Nanobody design against sporulation protein YqfC

The target was sporulation protein YqfC from Eubacteriales.

Target sequence: MKKNKTKNILIKSIKKGLTEGIELPNEIVLNIPLITIIGKNKIVIENFKNIVQYSNENIKVNTSCGIFEIVGKSLFLKELNKNKILIKGILKQFEFM

Starting nanobody, numbered sequentially along the chain: QVQLVESGGGLVQAGGSLRLSCAASGSISSLAQMGWYRQAPGKERELVAAINLRNGHTYYADSVKGRFTISRDNAKNTVYLQMNSLKPEDTAVYYCAAFSLLDNELYWGQGTQVTVSS

Folding the sequences together gives this model.
């Protein structure tokens, strides 16, 4: 039930953005994970669902686009709130599973 | 649910030492990481030190490497921060934090003030 209402709101928001010449609405952006890698030692993940695996070498994060895997060394969780995960360490590989 | 209680803060002269303690209680078997954050007035909270509770690996911020040591007791329910060679810039409220993988949450203590005078 909420899925159908959310989809209709999203379609209306896209149409409004196109007719007014403004950027796409935040609802589209907020459903998609935003992953920012800074250098080789910091990664920020926004719009995630939850962390499903956590170690110093492997971290897996559930998102709307699938499970995002981080492989590295000395990975530590630096920040976690409802909007953001920040991980520091030596980043080696990333992939959607 | 996890509760964290910090102790050991206080006033100390520059060059001095303090030892912070953080006792965890509740559903502590699911904790993956514990650590210490600090926040000075007008600044963002920063991770100072962390320890992986499964294997004992540690992290230190560059500003405290060689001066601060994080450790845990054998029961794994208390972590310590030994702070040596303290500087006025170490002045902050220090917060214990614990990450629970099962709860997918970072739990916070109430904070303990550390003040380093010149």
């Amino acid at each position: 039930m909420k899925k159908n209402k959310t989809k209709n709101i999203l379609i209306k928001s896209i149409k409004k953005g196109l007719t007014e010449g403004i950027e796409l609405p935040n609802e589209i952006v907020l459903n998609i994970p935003l992953i920012t890698i800074i250098g080789k030692n910091k990664i920020v993940i926004e719009n995630f669902k939850n962390i499903v695996q956590y170690s110093n070498e492997n971290i897996k994060v559930n998102t709307s686009c699938g499970i995002f895997e981080i492989v590295g060394k000395s990975l530590f969780l630096k920040e976690l709130n409802k909007n953001k995960i920040l991980i520091k360490g030596i980043l080696k590989q990333f992939e959607f599973m | 649910q996890v509760q964290l209680v910090e102790s050991g803060g206080g006033l100390v002269q520059a060059g001095g030492s303090l030892r912070l303690s953080c006792a965890a209680s509740g559903s502590i078997s699911s904790l993956a990481q514990m650590g210490w954050y600090r926040q000075a007035p007008g600044k963002e909270r920063e991770l100072v030190a962390a320890i992986n509770l499964r294997n004992g690996h540690t992290y230190y911020a560059d500003s405290v490497k060689g001066r601060f040591t994080i450790s845990r007791d054998n029961a794994k329910n208390t972590v310590y921060l030994q702070m040596n060679s303290l500087k006025p810039e170490d002045t902050a409220v220090y917060y214990c934090a614990a990450f629970s993988l099962l709860d997918n949450e970072l739990y916070w203590g109430q904070g303990t003030q550390v003040t380093v005078s010149s």

All structures and binding effects below were predicted from modelled interfaces, and none was measured.

1. Ile28Thr replaced a CDR1 residue that had no lasting contact with the target. Predicted binding was essentially unchanged. Threonine made no lasting contact either, which probably explains the tie. The starting design remained the template, meaning the best design so far, on which each variant was built and against which it was judged.

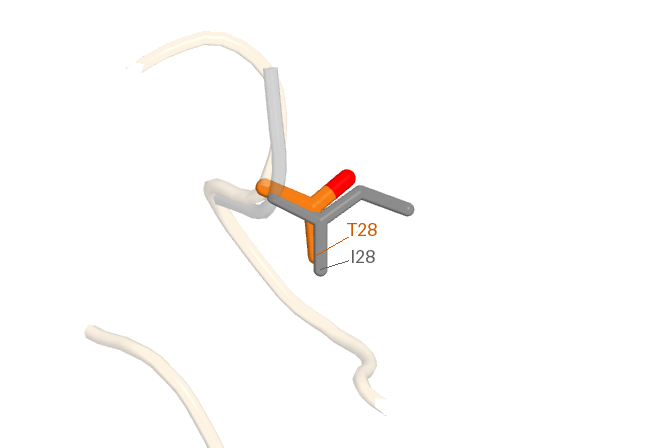
Ile28Thr, with no target residue near enough to draw; close-ups show old side chains in gray, new ones in orange and target residues in blue. Throughout, dashed lines are the polar contacts of just the one model drawn; the text goes by what most predictions agree on, which may be fewer bonds.

2. Ala32Gly+Tyr59Asp changed a CDR1 alanine that rested on target Tyr54 and a CDR2 tyrosine that lay against target Phe76. Predicted binding was much weaker, and the model could not place the nanobody reliably. Glycine removes a methyl group and can loosen a loop, but this pair alone could not show which replacement was responsible.

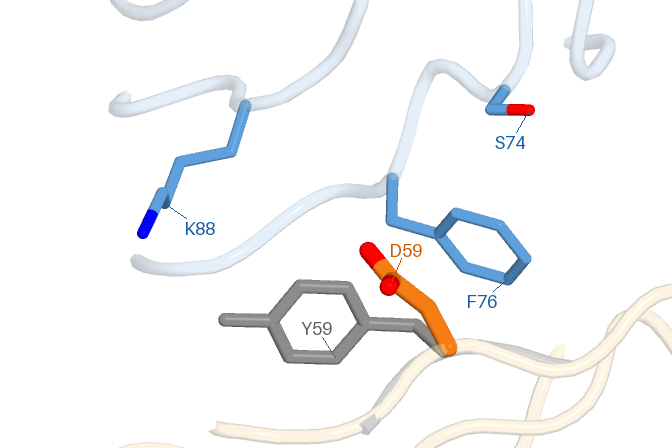
Tyr59Asp overlaid on the template's pose, with target Ser74, Phe76 and Lys88.

3. Leu101Trp enlarged a CDR3 side chain that touched target Ile51 and Tyr54. By the model, this variant was far less likely to bind. No dependable complex emerged, perhaps because the rigid indole could not fit where leucine had.

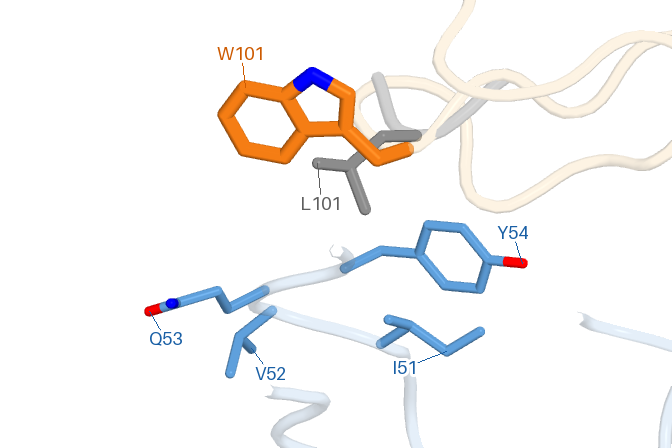
Leu101Trp with target Ile51, Val52, Gln53 and Tyr54.

4. Asn55Tyr+Tyr59Ile altered two CDR2 contacts, the hydrogen bond from Asn55 to target Asn56 and the packing of Tyr59 on target Phe76. Predicted binding was greatly reduced, with an uncertain binding geometry. A bulky ring may have disrupted the polar contact at Asn56, although the isoleucine could also have been responsible.

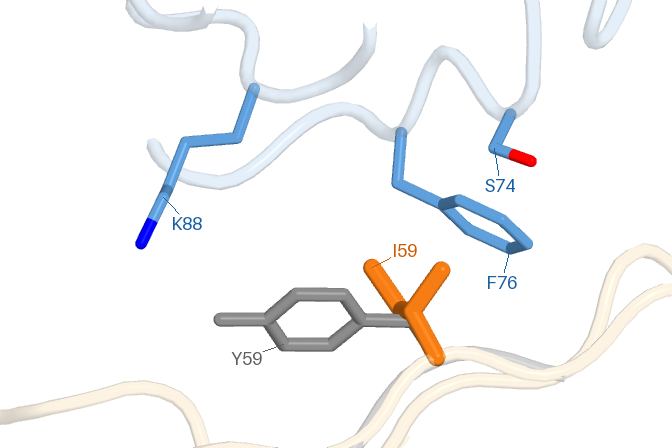
Tyr59Ile overlaid on the template's pose, with target Ser74, Phe76 and Lys88.

5. Phe99Tyr added a hydroxyl to the CDR3 ring that sat among target Ile51, Tyr54, Leu77 and Leu80. The result was far weaker predicted binding and no trustworthy pose. This largely nonpolar pocket probably offered the hydroxyl neither room nor a hydrogen-bond partner.

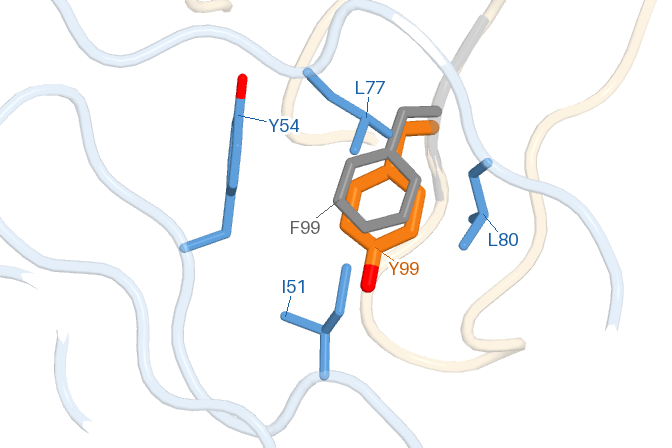
Phe99Tyr with target Ile51, Tyr54, Leu77 and Leu80.

6. Thr58Ala+Leu106Thr replaced a CDR2 threonine that grazed target Phe76 and a CDR3 leucine that leaned on target Leu80. The nanobody became much less likely to bind in the model, which found no convincing placement. Losing the leucine's hydrophobic surface was a plausible cause, but the two effects were not separated.

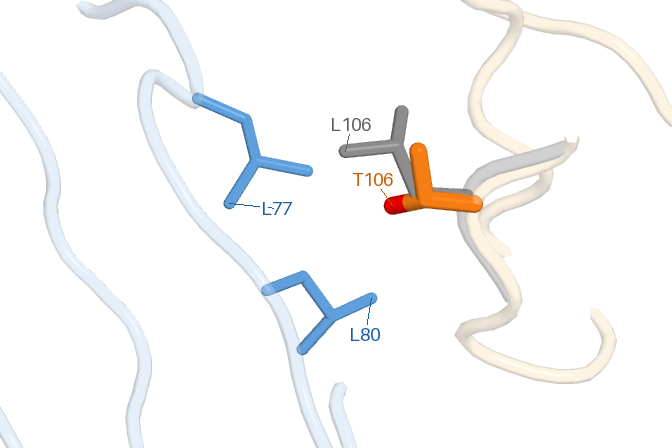
Leu106Thr overlaid on the template's pose, with target Leu77 and Leu80.

7. Gln33Ile changed a CDR1 residue that lay against target Tyr54 and hydrogen-bonded to both that tyrosine and the backbone of target Leu77. Predicted binding fell sharply, and the pose became unreliable. An isoleucine side chain cannot form hydrogen bonds, so the glutamine's amide was probably an important anchor.

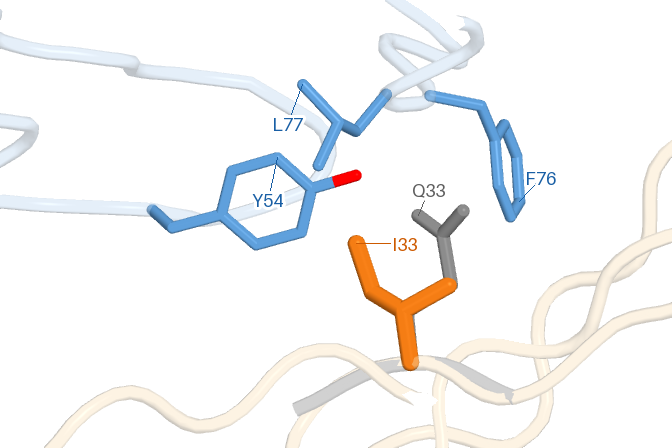
Gln33Ile overlaid on the template's pose, with target Tyr54, Phe76 and Leu77.

8. Ala32Leu+Phe99Met changed two residues touching target Tyr54, of which Phe99 also reached target Ile51, Leu77 and Leu80. Predicted binding was much weaker, with no well-defined complex. Flexible methionine may have filled the pocket less well than a flat ring, though the leucine could have contributed.

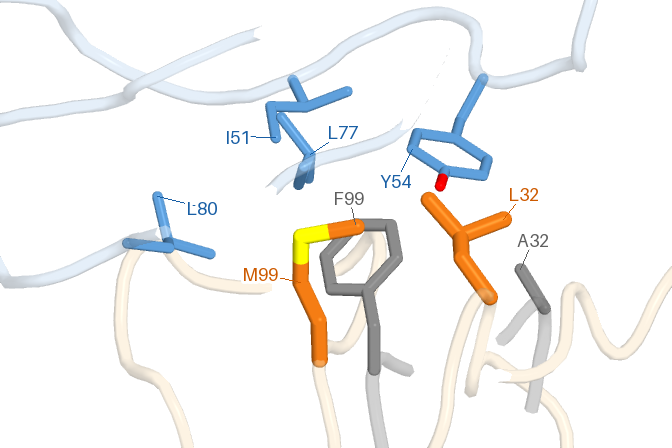
Ala32Leu+Phe99Met with target Ile51, Tyr54, Leu77 and Leu80.

9. Phe99Leu put a smaller, aliphatic side chain in place of the ring held by target Ile51, Tyr54, Leu77 and Leu80. This greatly reduced predicted binding and left the pose in doubt. Hydrophobicity alone was apparently insufficient, and the pocket seemed to need phenylalanine's size and shape.

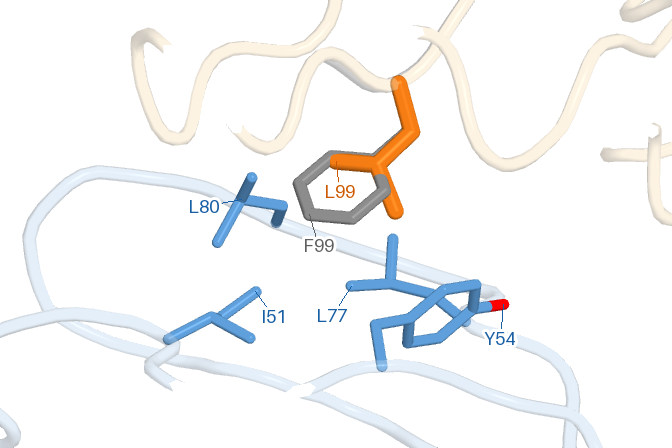
Phe99Leu with target Ile51, Tyr54, Leu77 and Leu80.

10. Tyr59Asp, this time alone, exchanged the ring lying on target Phe76 for a short acidic side chain. Predicted binding was improved, and the variant became the template. Asp59 still touched Phe76 and added a salt bridge to target Lys88, the likely source of the gain. In hindsight, this implicated Ala32Gly in variant 2, either alone or through the combination.

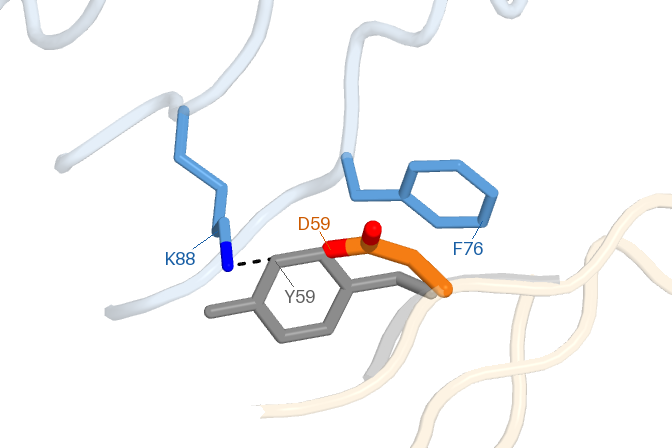
Tyr59Asp with target Phe76 and Lys88.

11. Asn55Ser shortened the CDR2 residue that hydrogen-bonded to target Asn56. The model predicted stronger binding, so Ser55 joined Asp59 in the template. Serine kept the hydrogen bond, and the nanobody's His57 now also settled against Asn56. The smaller side chain may have let the loop sit closer.

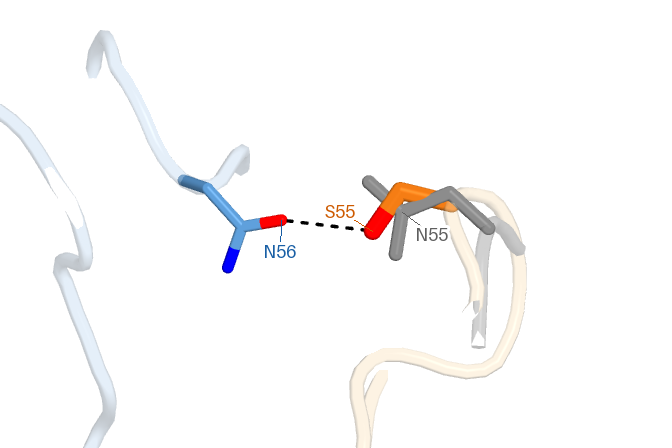
Asn55Ser with target Asn56.

12. Leu106Arg replaced a leucine that, in the current template, only brushed target Leu77 and Leu80. By the model, binding was far less likely, and no credible pose was found. Such light contacts hardly explained so large a loss, but a long cationic side chain may have been unwelcome beside these leucines and target Lys78.

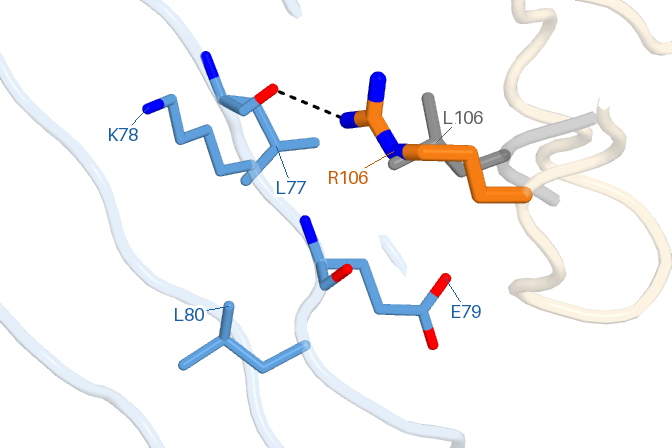
Leu106Arg with target Leu77, Lys78, Glu79 and Leu80.

13. Phe99Leu was repeated on the current template, where the ring still contacted target Ile51, Tyr54, Leu77 and Leu80. Predicted binding was again much weaker. This time a pose was obtained, in which leucine reached only Tyr54 and Leu77. The nanobody's Asn104 also lost its packing on target Ile51, while its Asn52 and Ser55 lost their contacts with target Asn56. An underfilled pocket therefore seemed to unsettle the wider interface.

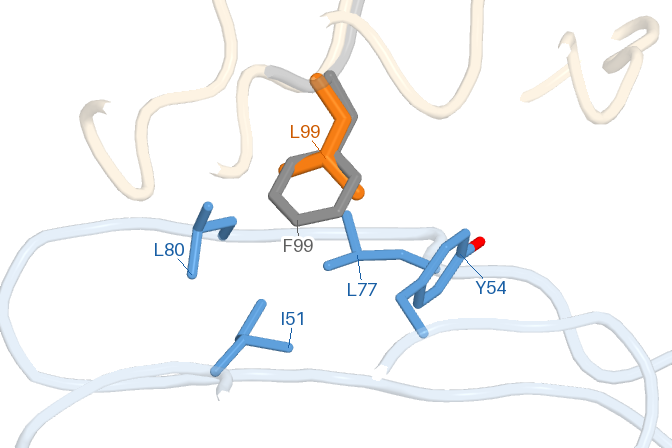
Phe99Leu with target Ile51, Tyr54, Leu77 and Leu80.

14. Asp59Ser+Leu106Gly replaced the aspartate that touched target Phe76 and paired with target Lys88, along with the leucine skimming target Leu77 and Leu80. Predicted binding was severely reduced, and the nanobody had no reliable position. Serine cannot form the salt bridge, and glycine may have loosened CDR3, so either could have been responsible.

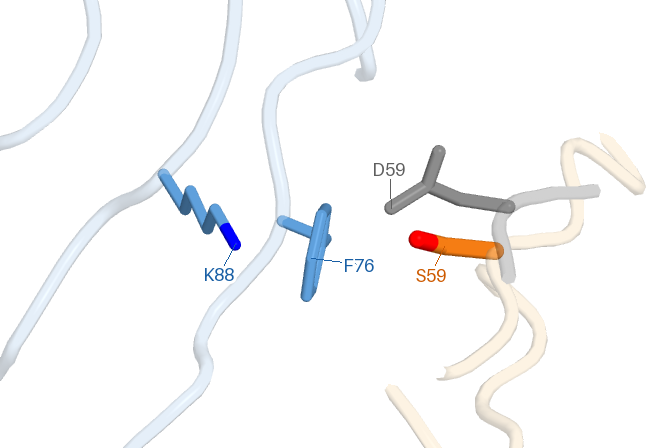
Asp59Ser with target Phe76 and Lys88.

15. Ile51Phe enlarged the nanobody's own Ile51, a CDR2 residue in marginal contact with target Phe76. Much weaker binding was predicted. The new ring made no lasting target contact, and the nanobody's Asn52 and Ser55 lost their hold on target Asn56. This position usually faces the nanobody core, so the extra bulk may have distorted CDR2.

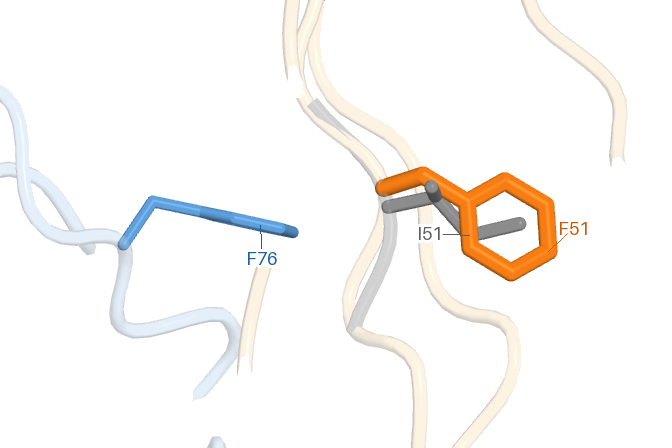
Ile51Phe in the nanobody, with target Phe76.

16. Ala50Glu replaced a small CDR2 residue that sat against target Phe76. The variant was far less likely to bind, by the model, and its placement was uncertain. Glutamate probably crowded the ring and buried an unpaired charge, whereas nearby Asp59 had a lysine partner.

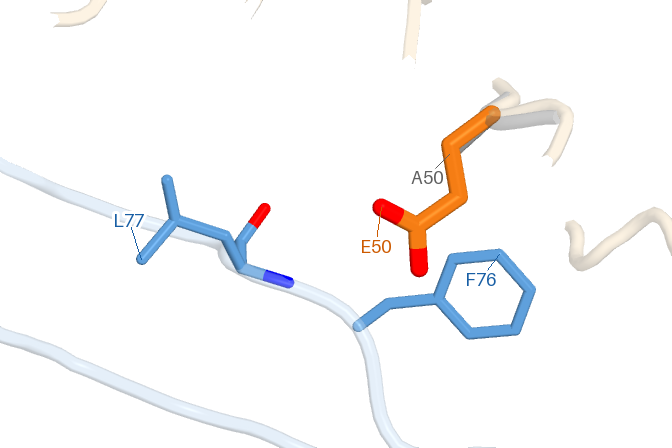
Ala50Glu overlaid on the template's pose, with target Phe76 and Leu77.

17. Asn104Phe changed a CDR3 residue that touched target Asn50 and Ile51 and hydrogen-bonded to the Ile51 backbone. Predicted binding was reduced. The ring spread along target Ile51, Val52, Gln53 and Tyr54, and Asp59 gained packing on target Lys88, but the backbone hydrogen bond disappeared. Gln33 also stopped packing on target Tyr54, and Asn52 and Ser55 lost their contacts with target Asn56. The added nonpolar contact apparently did not repay these losses.

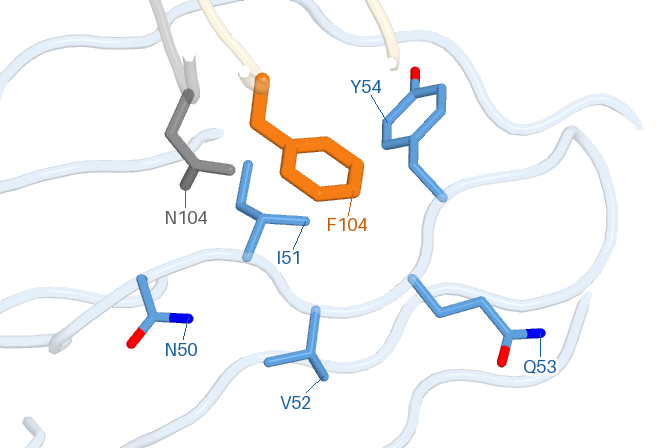
Asn104Phe with target Asn50, Ile51, Val52, Gln53 and Tyr54.

18. Ala32Met+Glu105Ala lengthened the CDR1 residue on target Tyr54 and trimmed a CDR3 glutamate that lightly touched target Leu80. Predicted binding was stronger, and both replacements entered the template. Met32 lay against Tyr54, Ala105 still only grazed Leu80, and the nanobody's Leu101 gave up its Tyr54 contact. Methionine may have covered the ring better, or removing a charge near Leu80 may have helped, but neither replacement was tested alone.

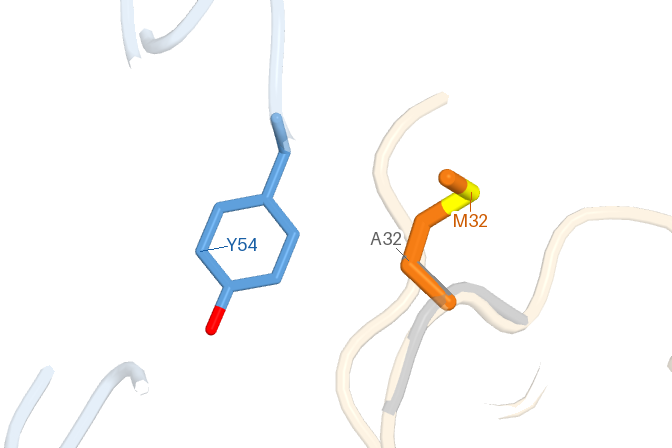
Ala32Met with target Tyr54.

Variant 18 was the best design overall, carrying Ala32Met+Asn55Ser+Tyr59Asp+Glu105Ala. Its predicted binding was much stronger than that of the starting nanobody, and its interface was modelled with confidence.

Final sequence: QVQLVESGGGLVQAGGSLRLSCAASGSISSLMQMGWYRQAPGKERELVAAINLRSGHTDYADSVKGRFTISRDNAKNTVYLQMNSLKPEDTAVYYCAAFSLLDNALYWGQGTQVTVSS

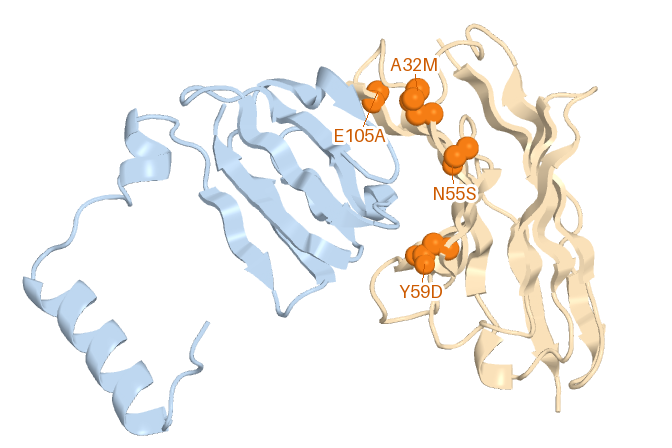
The final complex, with the target in pale blue, the nanobody in pale orange and the side chains that differ from the start as orange spheres.

The predictions favored a binder with phenylalanine at position 99, filling the pocket formed by target Ile51, Tyr54, Leu77 and Leu80. Around it they favored Gln33 and Asn104, polar residues that hydrogen-bonded to the target backbone, and leucines at 101 and 106. Methionine at 32 suited target Tyr54, though its benefit was seen only together with Ala105. The framework's Tyr37 and Leu47 contacted target Lys78 but were never varied.

In CDR2, the model preferred small alanine at 50 against target Phe76, aspartate at 59 to pair with target Lys88, and small, polar serine at 55, which joined Asn52 and His57 around target Asn56.

The predictions argued against smaller or more polar residues at binder position 99, bulky rings at 51 and 101, glutamate at 50, arginine at 106 and probably glycine at 32. They also disfavored trading the hydrogen bonds at 33 and 104 for hydrophobic surface.